Variants of a nanobody against a Colwelliaceae HPt domain-containing protein

Target, an HPt domain-containing protein from Colwelliaceae (possibly one domain of it): MALTQHHHIDLTLINGYLEALDIVVIQQMLDLYIQQSELNLTAINSAVVNADQKTWQEQCHKMKGSAASAGLSQVHQKLILLEKSTEDSEIKAQHLHELRLLNQQAVAAFQQWLKEQ

Starting binder, a 123-residue nanobody (VHH): EVQLVESGGGVVQPGGSLRLSCAASGFTISEYFLYWYRQAAGIERELIASILSGDRTYYVDSVKGRFTISRDNSENTMYLQMNSLRAEDTGLYYCTALIDLAFADDDVAGIYWGQGTLVTVSS

The site was almost entirely helical. The nanobody's framework lay against target residues E19 to D22, and CDR1 against target V25 and L32. CDR3 stretched from target Y17, L21, M29 and Y33 to a more polar patch around target K64 and S66. Numbering runs sequentially along each chain and follows no antibody scheme.

All structures and binding outcomes here were computed, and none came from an experiment. Each variant was built on the baseline, meaning the best design up to that point, and compared with it.

The first swap was F33W in CDR1, where the phenylalanine rested on target L32. Its predicted effect on binding was neutral, and the baseline stayed. The tryptophan kept target L32 and reached target M29, while binder W113 gained a hydrogen bond to the backbone of target A20. However, binder L98 lost target M29, binder T96 lost target L21, and binder Y37 lost its bond to the target D22 backbone. The gains and losses may have cancelled.

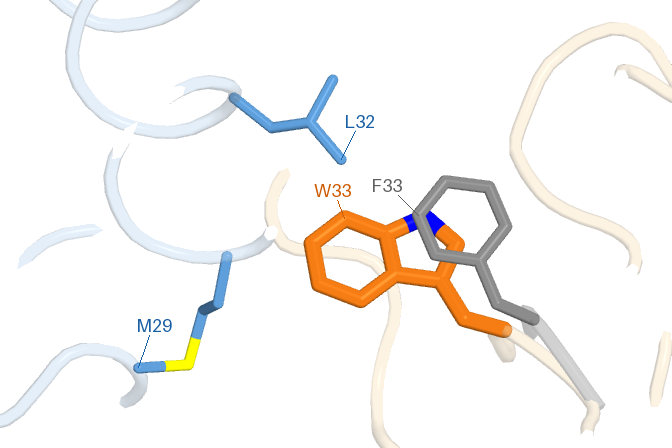
F33W beside target M29 and L32, with the old side chain in gray, the new one in orange and target residues in blue. In every panel, a dashed line is a polar contact in that particular model; a bond that most other predictions lack is treated as absent in the text.

Y35M replaced a CDR1 tyrosine that lay against target V25. The modelled complex was likely looser than the baseline's, and the swap was dropped. No reliable pose emerged from which to read new contacts. A flexible methionine may have been a poor substitute for a flat, rigid ring against the helix.

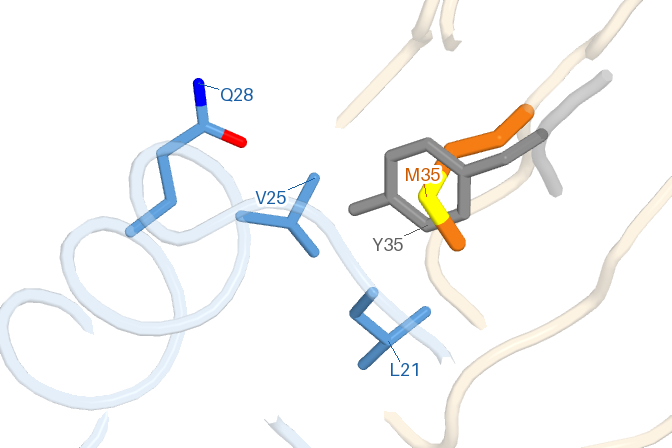
Y35M with target L21, V25 and Q28.

D106F changed the CDR3 aspartate that formed a salt bridge with target K64. The predicted interface was plausibly less stable, so the aspartate stayed. The binder could not be placed with confidence, but phenylalanine cannot form a salt bridge, and losing the charge pair was a likely cost.

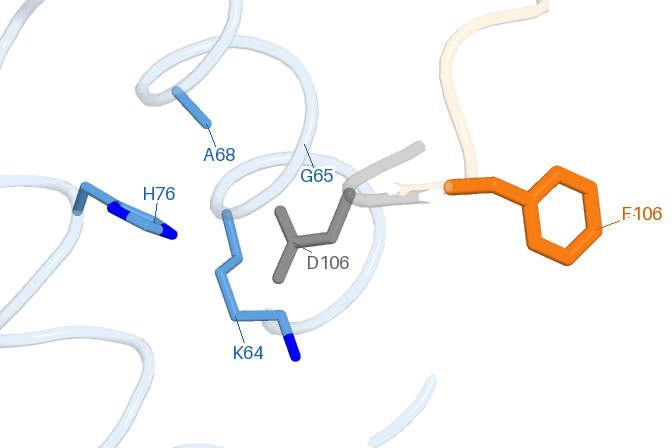
D106F laid onto the earlier design's pose, near target K64, G65, A68 and H76.

A102N/A104Q exchanged two CDR3 alanines, the first grazing target Q36 and the second sitting against target G65. The computed effect on binding was negative, and neither swap was kept. The pose was uncertain. A glycine in a helix allows a close approach that may have left little room for glutamine, though the two swaps were not tested separately.

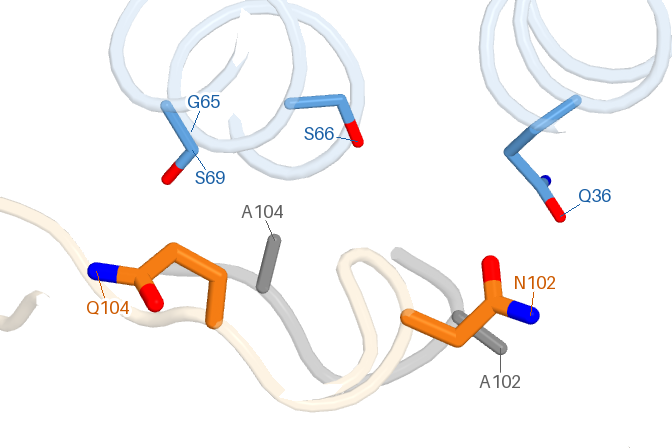
A102N/A104Q with target Q36, G65, S66 and S69.

T96S removed a methyl group from the threonine at the base of CDR3, which touched target L21. The complex was predicted to be looser, and the baseline was unchanged. With no dependable pose, the reason remained a guess: the branched threonine may have helped cover the leucine or steady its own strand.

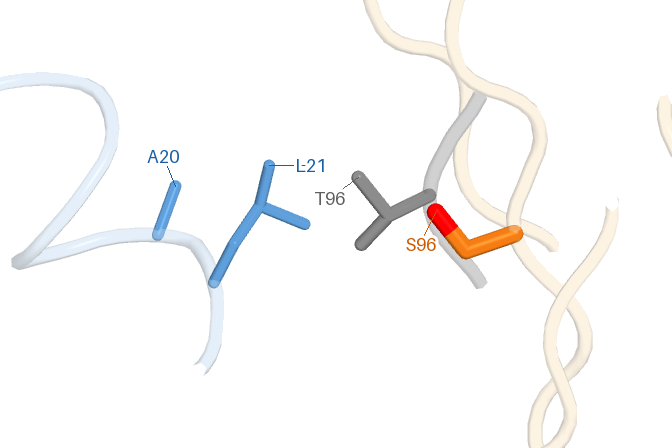
T96S beside target A20 and L21.

F33W/V108P combined the CDR1 swap over target L32 with a change at a CDR3 valine that had no lasting target contact. The modelled interface was plausibly far more stable, and this variant became the baseline. Binder W33 covered target M29 and L32, and binder P108 met target S69. Binder L47, L52 and W113 picked up target V24, Q28 and L21, respectively, while the losses seen with F33W alone recurred. Since that swap had been neutral by itself, the gain pointed to the proline, alone or together with the tryptophan. Proline restricts the backbone and may have held CDR3 in a shape suited to the site.

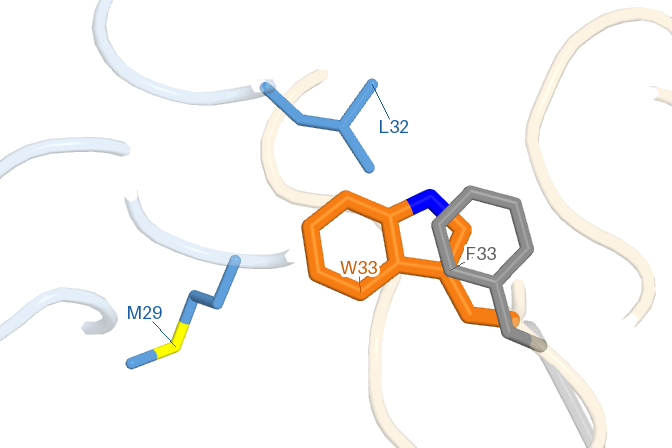
The F33W swap of F33W/V108P, with target M29 and L32.

L98M altered a CDR3 leucine that now only brushed target Y17, L21 and V25. The expected effect on binding was neutral, and leucine was retained. Methionine settled against target Y17, and binder L101 gained target M29. Either hydrophobic side chain seemed to serve here, with the added packing perhaps offset by the cost of ordering a more flexible chain.

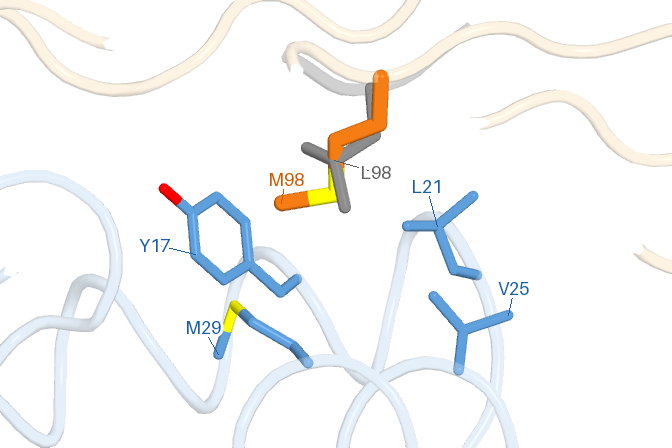
L98M among target Y17, L21, V25 and M29.

Y35D put an aspartate in place of the CDR1 tyrosine on target V25. The computed complex was likely far looser than the baseline's, and the variant was set aside. It gave no trustworthy pose. As with methionine, the ring was gone, and a charge beside the target's valine probably added a penalty, since burying a carboxylate strips it of water.

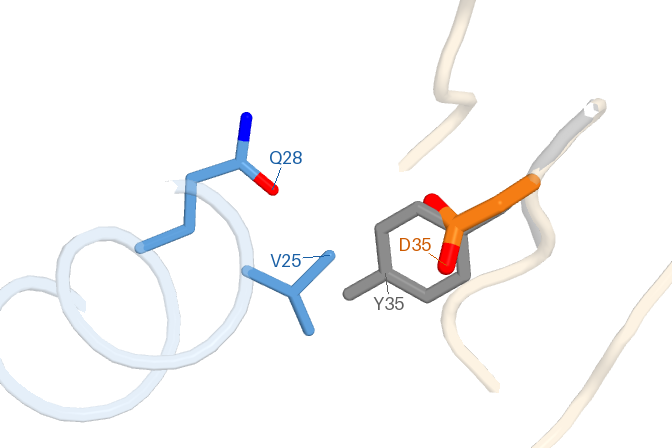
Y35D laid onto the earlier design's pose, with target V25 and Q28.

I111R replaced the CDR3 isoleucine nestled against target Y17 and L21. The interface was predicted to be much less stable, and isoleucine stayed. The binder's placement was again unresolved. A long, charged arginine presumably suited this hydrophobic patch poorly.

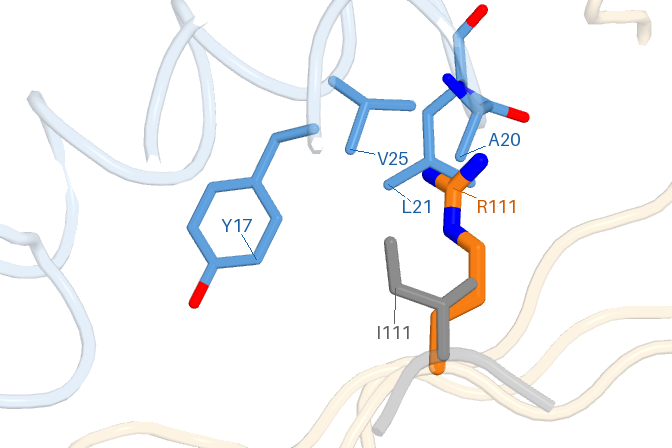
I111R laid onto the earlier design's pose, with target Y17, A20, L21 and V25.

L101Y changed a CDR3 leucine that contacted target Y33, S66 and S69 and hydrogen-bonded through its backbone to that S66. The predicted effect on binding was negative, and the swap was not carried forward. Tyrosine kept those contacts and added target M29, L32 and A70, while binder L98 regained target M29. Elsewhere, binder L52 came off target Q28 and binder W113 off target L21. The larger ring may have crowded the space between the helices, touching more of the target while fitting it less well.

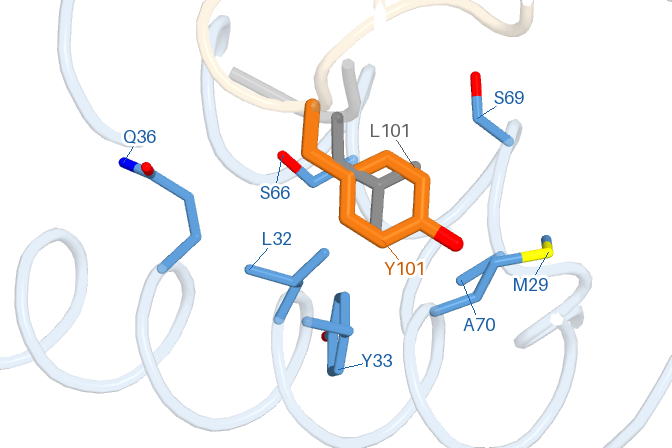
L101Y among target M29, L32, Y33, Q36, S66, S69 and A70.

S50Y replaced a CDR2 serine that was hydrogen-bonded to target Q28. The modelled complex was likely looser, so the baseline stood. Tyrosine leaned on target Q28 without that bond, and binder Y35 bonded to the glutamine instead. The position seemed to suit a small hydroxyl held close to the backbone.

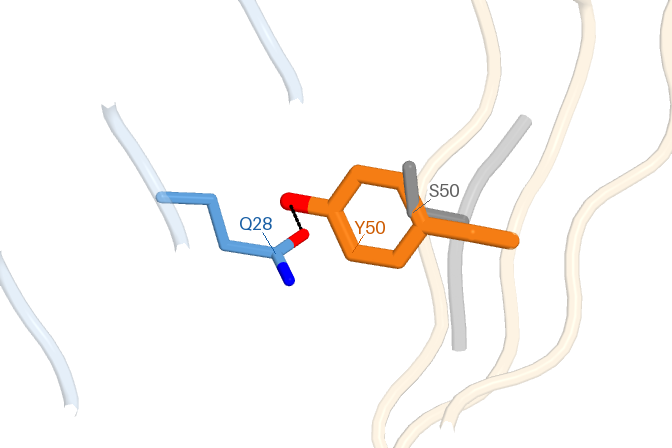
S50Y beside target Q28.

G110K gave a side chain to a CDR3 glycine that had no persistent contact with the target. The computed interface was plausibly more stable, and the swap joined the baseline. The lysine itself found no steady partner. Its neighbor, binder A109, now lay against target Y17 and hydrogen-bonded to it through the backbone, and binder L98 recovered target M29. Binder D106 lost a hydrogen bond to target H76, and binder W113 left target L21. The benefit was probably indirect, through a change in the loop's shape or flexibility.

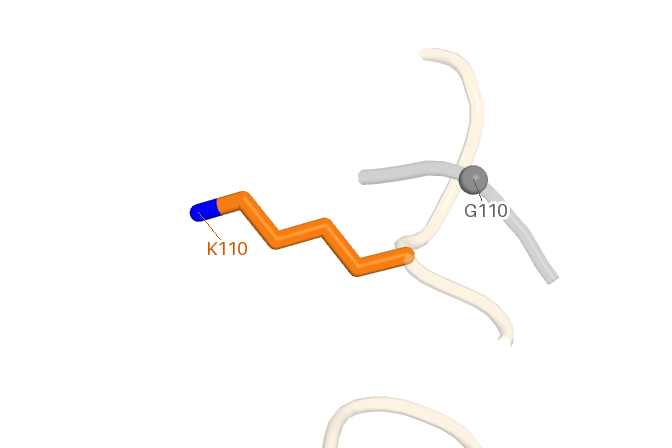
G110K, with no target residue near enough to be drawn.

P108I exchanged the CDR3 proline, which by then only skimmed target L13 and Y17. The expected effect on binding was strongly negative, and proline was kept. Isoleucine made no consistent contact, and the pose shifted. Binder Y37 lost target L21, binder L47 lost target V25, and binder S50 lost its bond to target Q28. With both valine and isoleucine faring worse here, proline's value probably lay in its backbone constraint more than in hydrophobic packing.

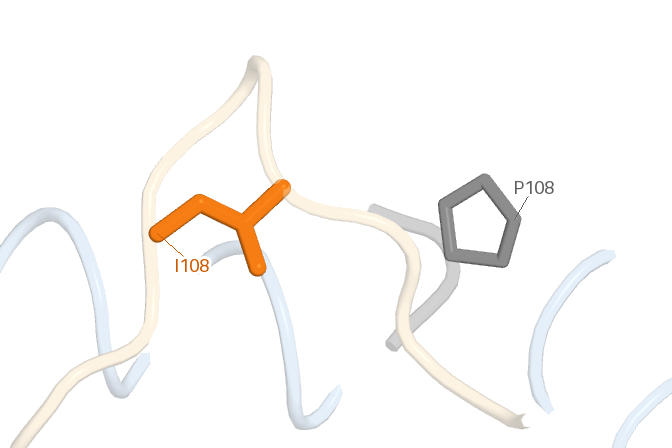
P108I, with the old binder laid onto the new pose and no target residue close enough to be drawn.

D107G removed the side chain of a CDR3 aspartate in slight contact with target L13, A68 and S69. The predicted complex was likely tighter, and this variant became the baseline. The glycine backbone hydrogen-bonded to both the backbone and the side chain of target S69. Next door, binder D106 regained its bond to target H76 and packed against it. Glycine's small size and freedom to turn may have let the loop lie closer to the helix.

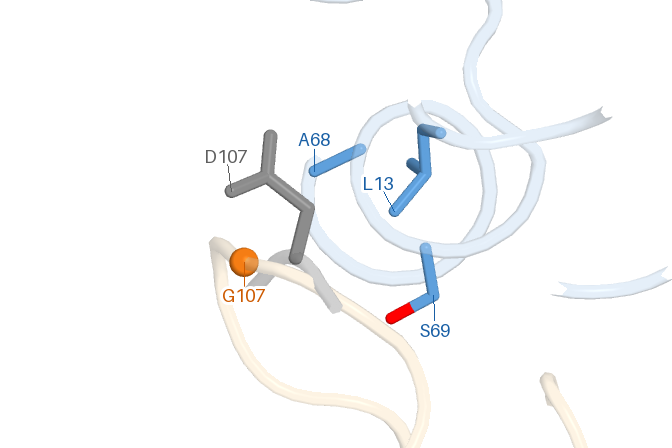
D107G with target L13, A68 and S69.

T96I/D106L changed two CDR3 residues. The threonine lightly touched target L21, while the aspartate held the salt bridge to target K64 and the hydrogen bond to target H76. The modelled interface was plausibly far less stable, and both swaps were dropped. Isoleucine packed against target L21, and the framework gained contacts at target A20 and D22. The leucine, however, found no stable partner, and binder D105 and G107 lost their backbone bonds to target S69. Removing the acid was the likelier cause, in line with D106F, but T96I was never tested alone.

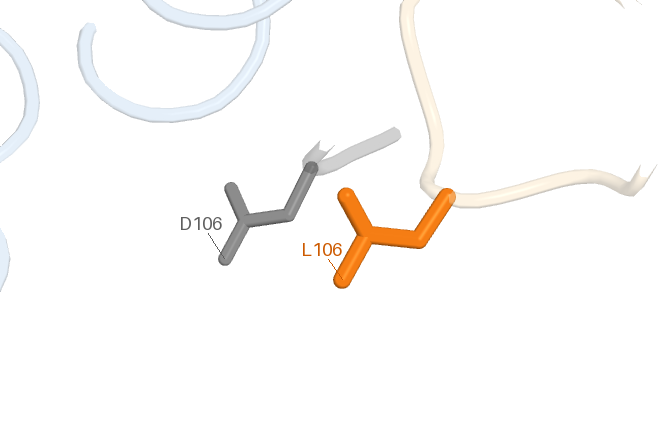
The D106L swap of T96I/D106L, with the old binder laid onto the new pose and no target residue near enough to be drawn.

S50L/Y58F took two hydroxyl groups out of CDR2, where the serine bonded to target Q28 and the tyrosine rested on target V24. The computed effect on binding was negative, and the baseline held. Neither new side chain stayed in contact with the target. Binder L47 lost target V25 and binder L52 lost target Q28, although binder Y37 gained a bond to target D22. Loss of the serine's hydrogen bond would fit with S50Y, but Y58F may also have contributed.

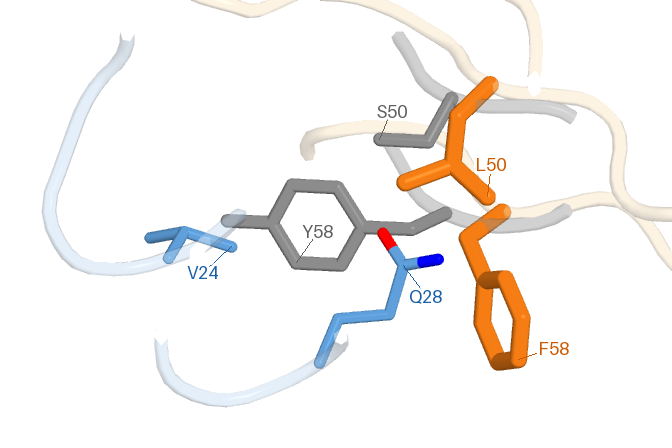
S50L/Y58F with target V24 and Q28.

D106E lengthened the CDR3 acid that engaged target K64 and H76. The modelled complex was likely no different in strength from the baseline's, and aspartate was retained. Glutamate preserved the salt bridge and the hydrogen bond and also reached target A68. Binder Y37 gained packing on target D22, while binder G107 lost its bond to the backbone of target S69. Set beside phenylalanine and leucine, this suggested that charge mattered more here than exact length.

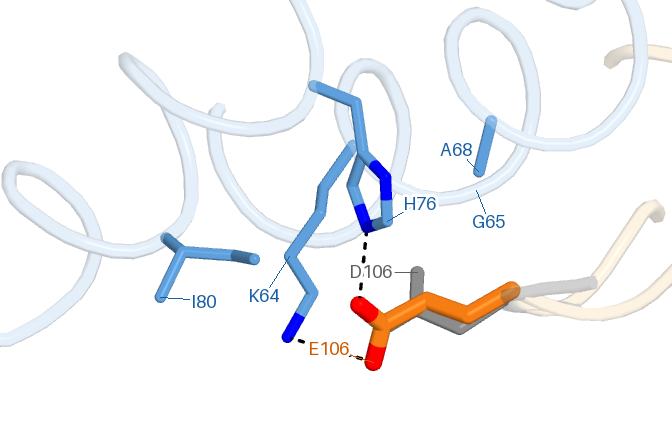
D106E with target K64, G65, A68, H76 and I80.

The best design overall carried F33W/D107G/V108P/G110K. It was predicted to bind far better than the start, and its interface was modelled with confidence.

Its sequence: EVQLVESGGGVVQPGGSLRLSCAASGFTISEYWLYWYRQAAGIERELIASILSGDRTYYVDSVKGRFTISRDNSENTMYLQMNSLRAEDTGLYYCTALIDLAFADDGPAKIYWGQGTLVTVSS

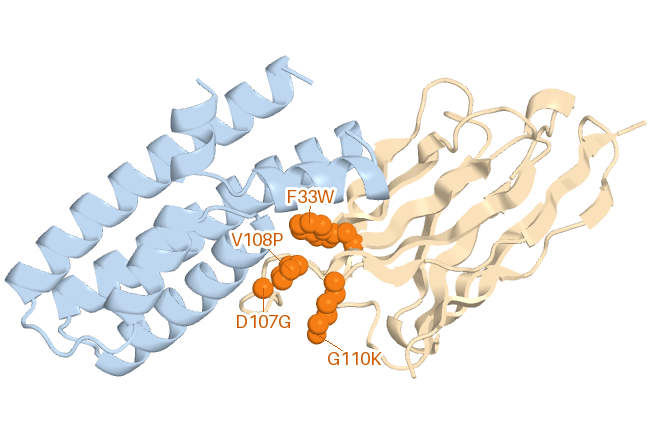
The whole final complex, with the target in pale blue, the binder in pale orange and the side chains that differ from the start as orange spheres.

The predictions favored a binder that covered the target's hydrophobic surface with well-fitted nonpolar and aromatic side chains. That meant binder Y35 on target V25, binder I111 on target Y17 and L21, an aromatic ring at binder position 33 over target L32, and binder L101 between target Y33 and S66. Binder position 98 accepted leucine or methionine, and position 96 did better with threonine than serine. The polar contacts called for an acid at binder position 106, facing target K64 and H76, and a serine at binder position 50 for target Q28.

The shape of CDR3 appeared to matter too. The predictions preferred glycine at binder position 107, with its backbone against target S69, proline at 108, and lysine over glycine at 110, despite its lack of a steady contact. On the binder, they disfavored charge at 35 or 111, loss of the ring at 35, hydrophobic replacements for the acid at 106, bulkier residues at 50 or 101, enlarging A102 and A104 together, and a branched side chain in place of P108.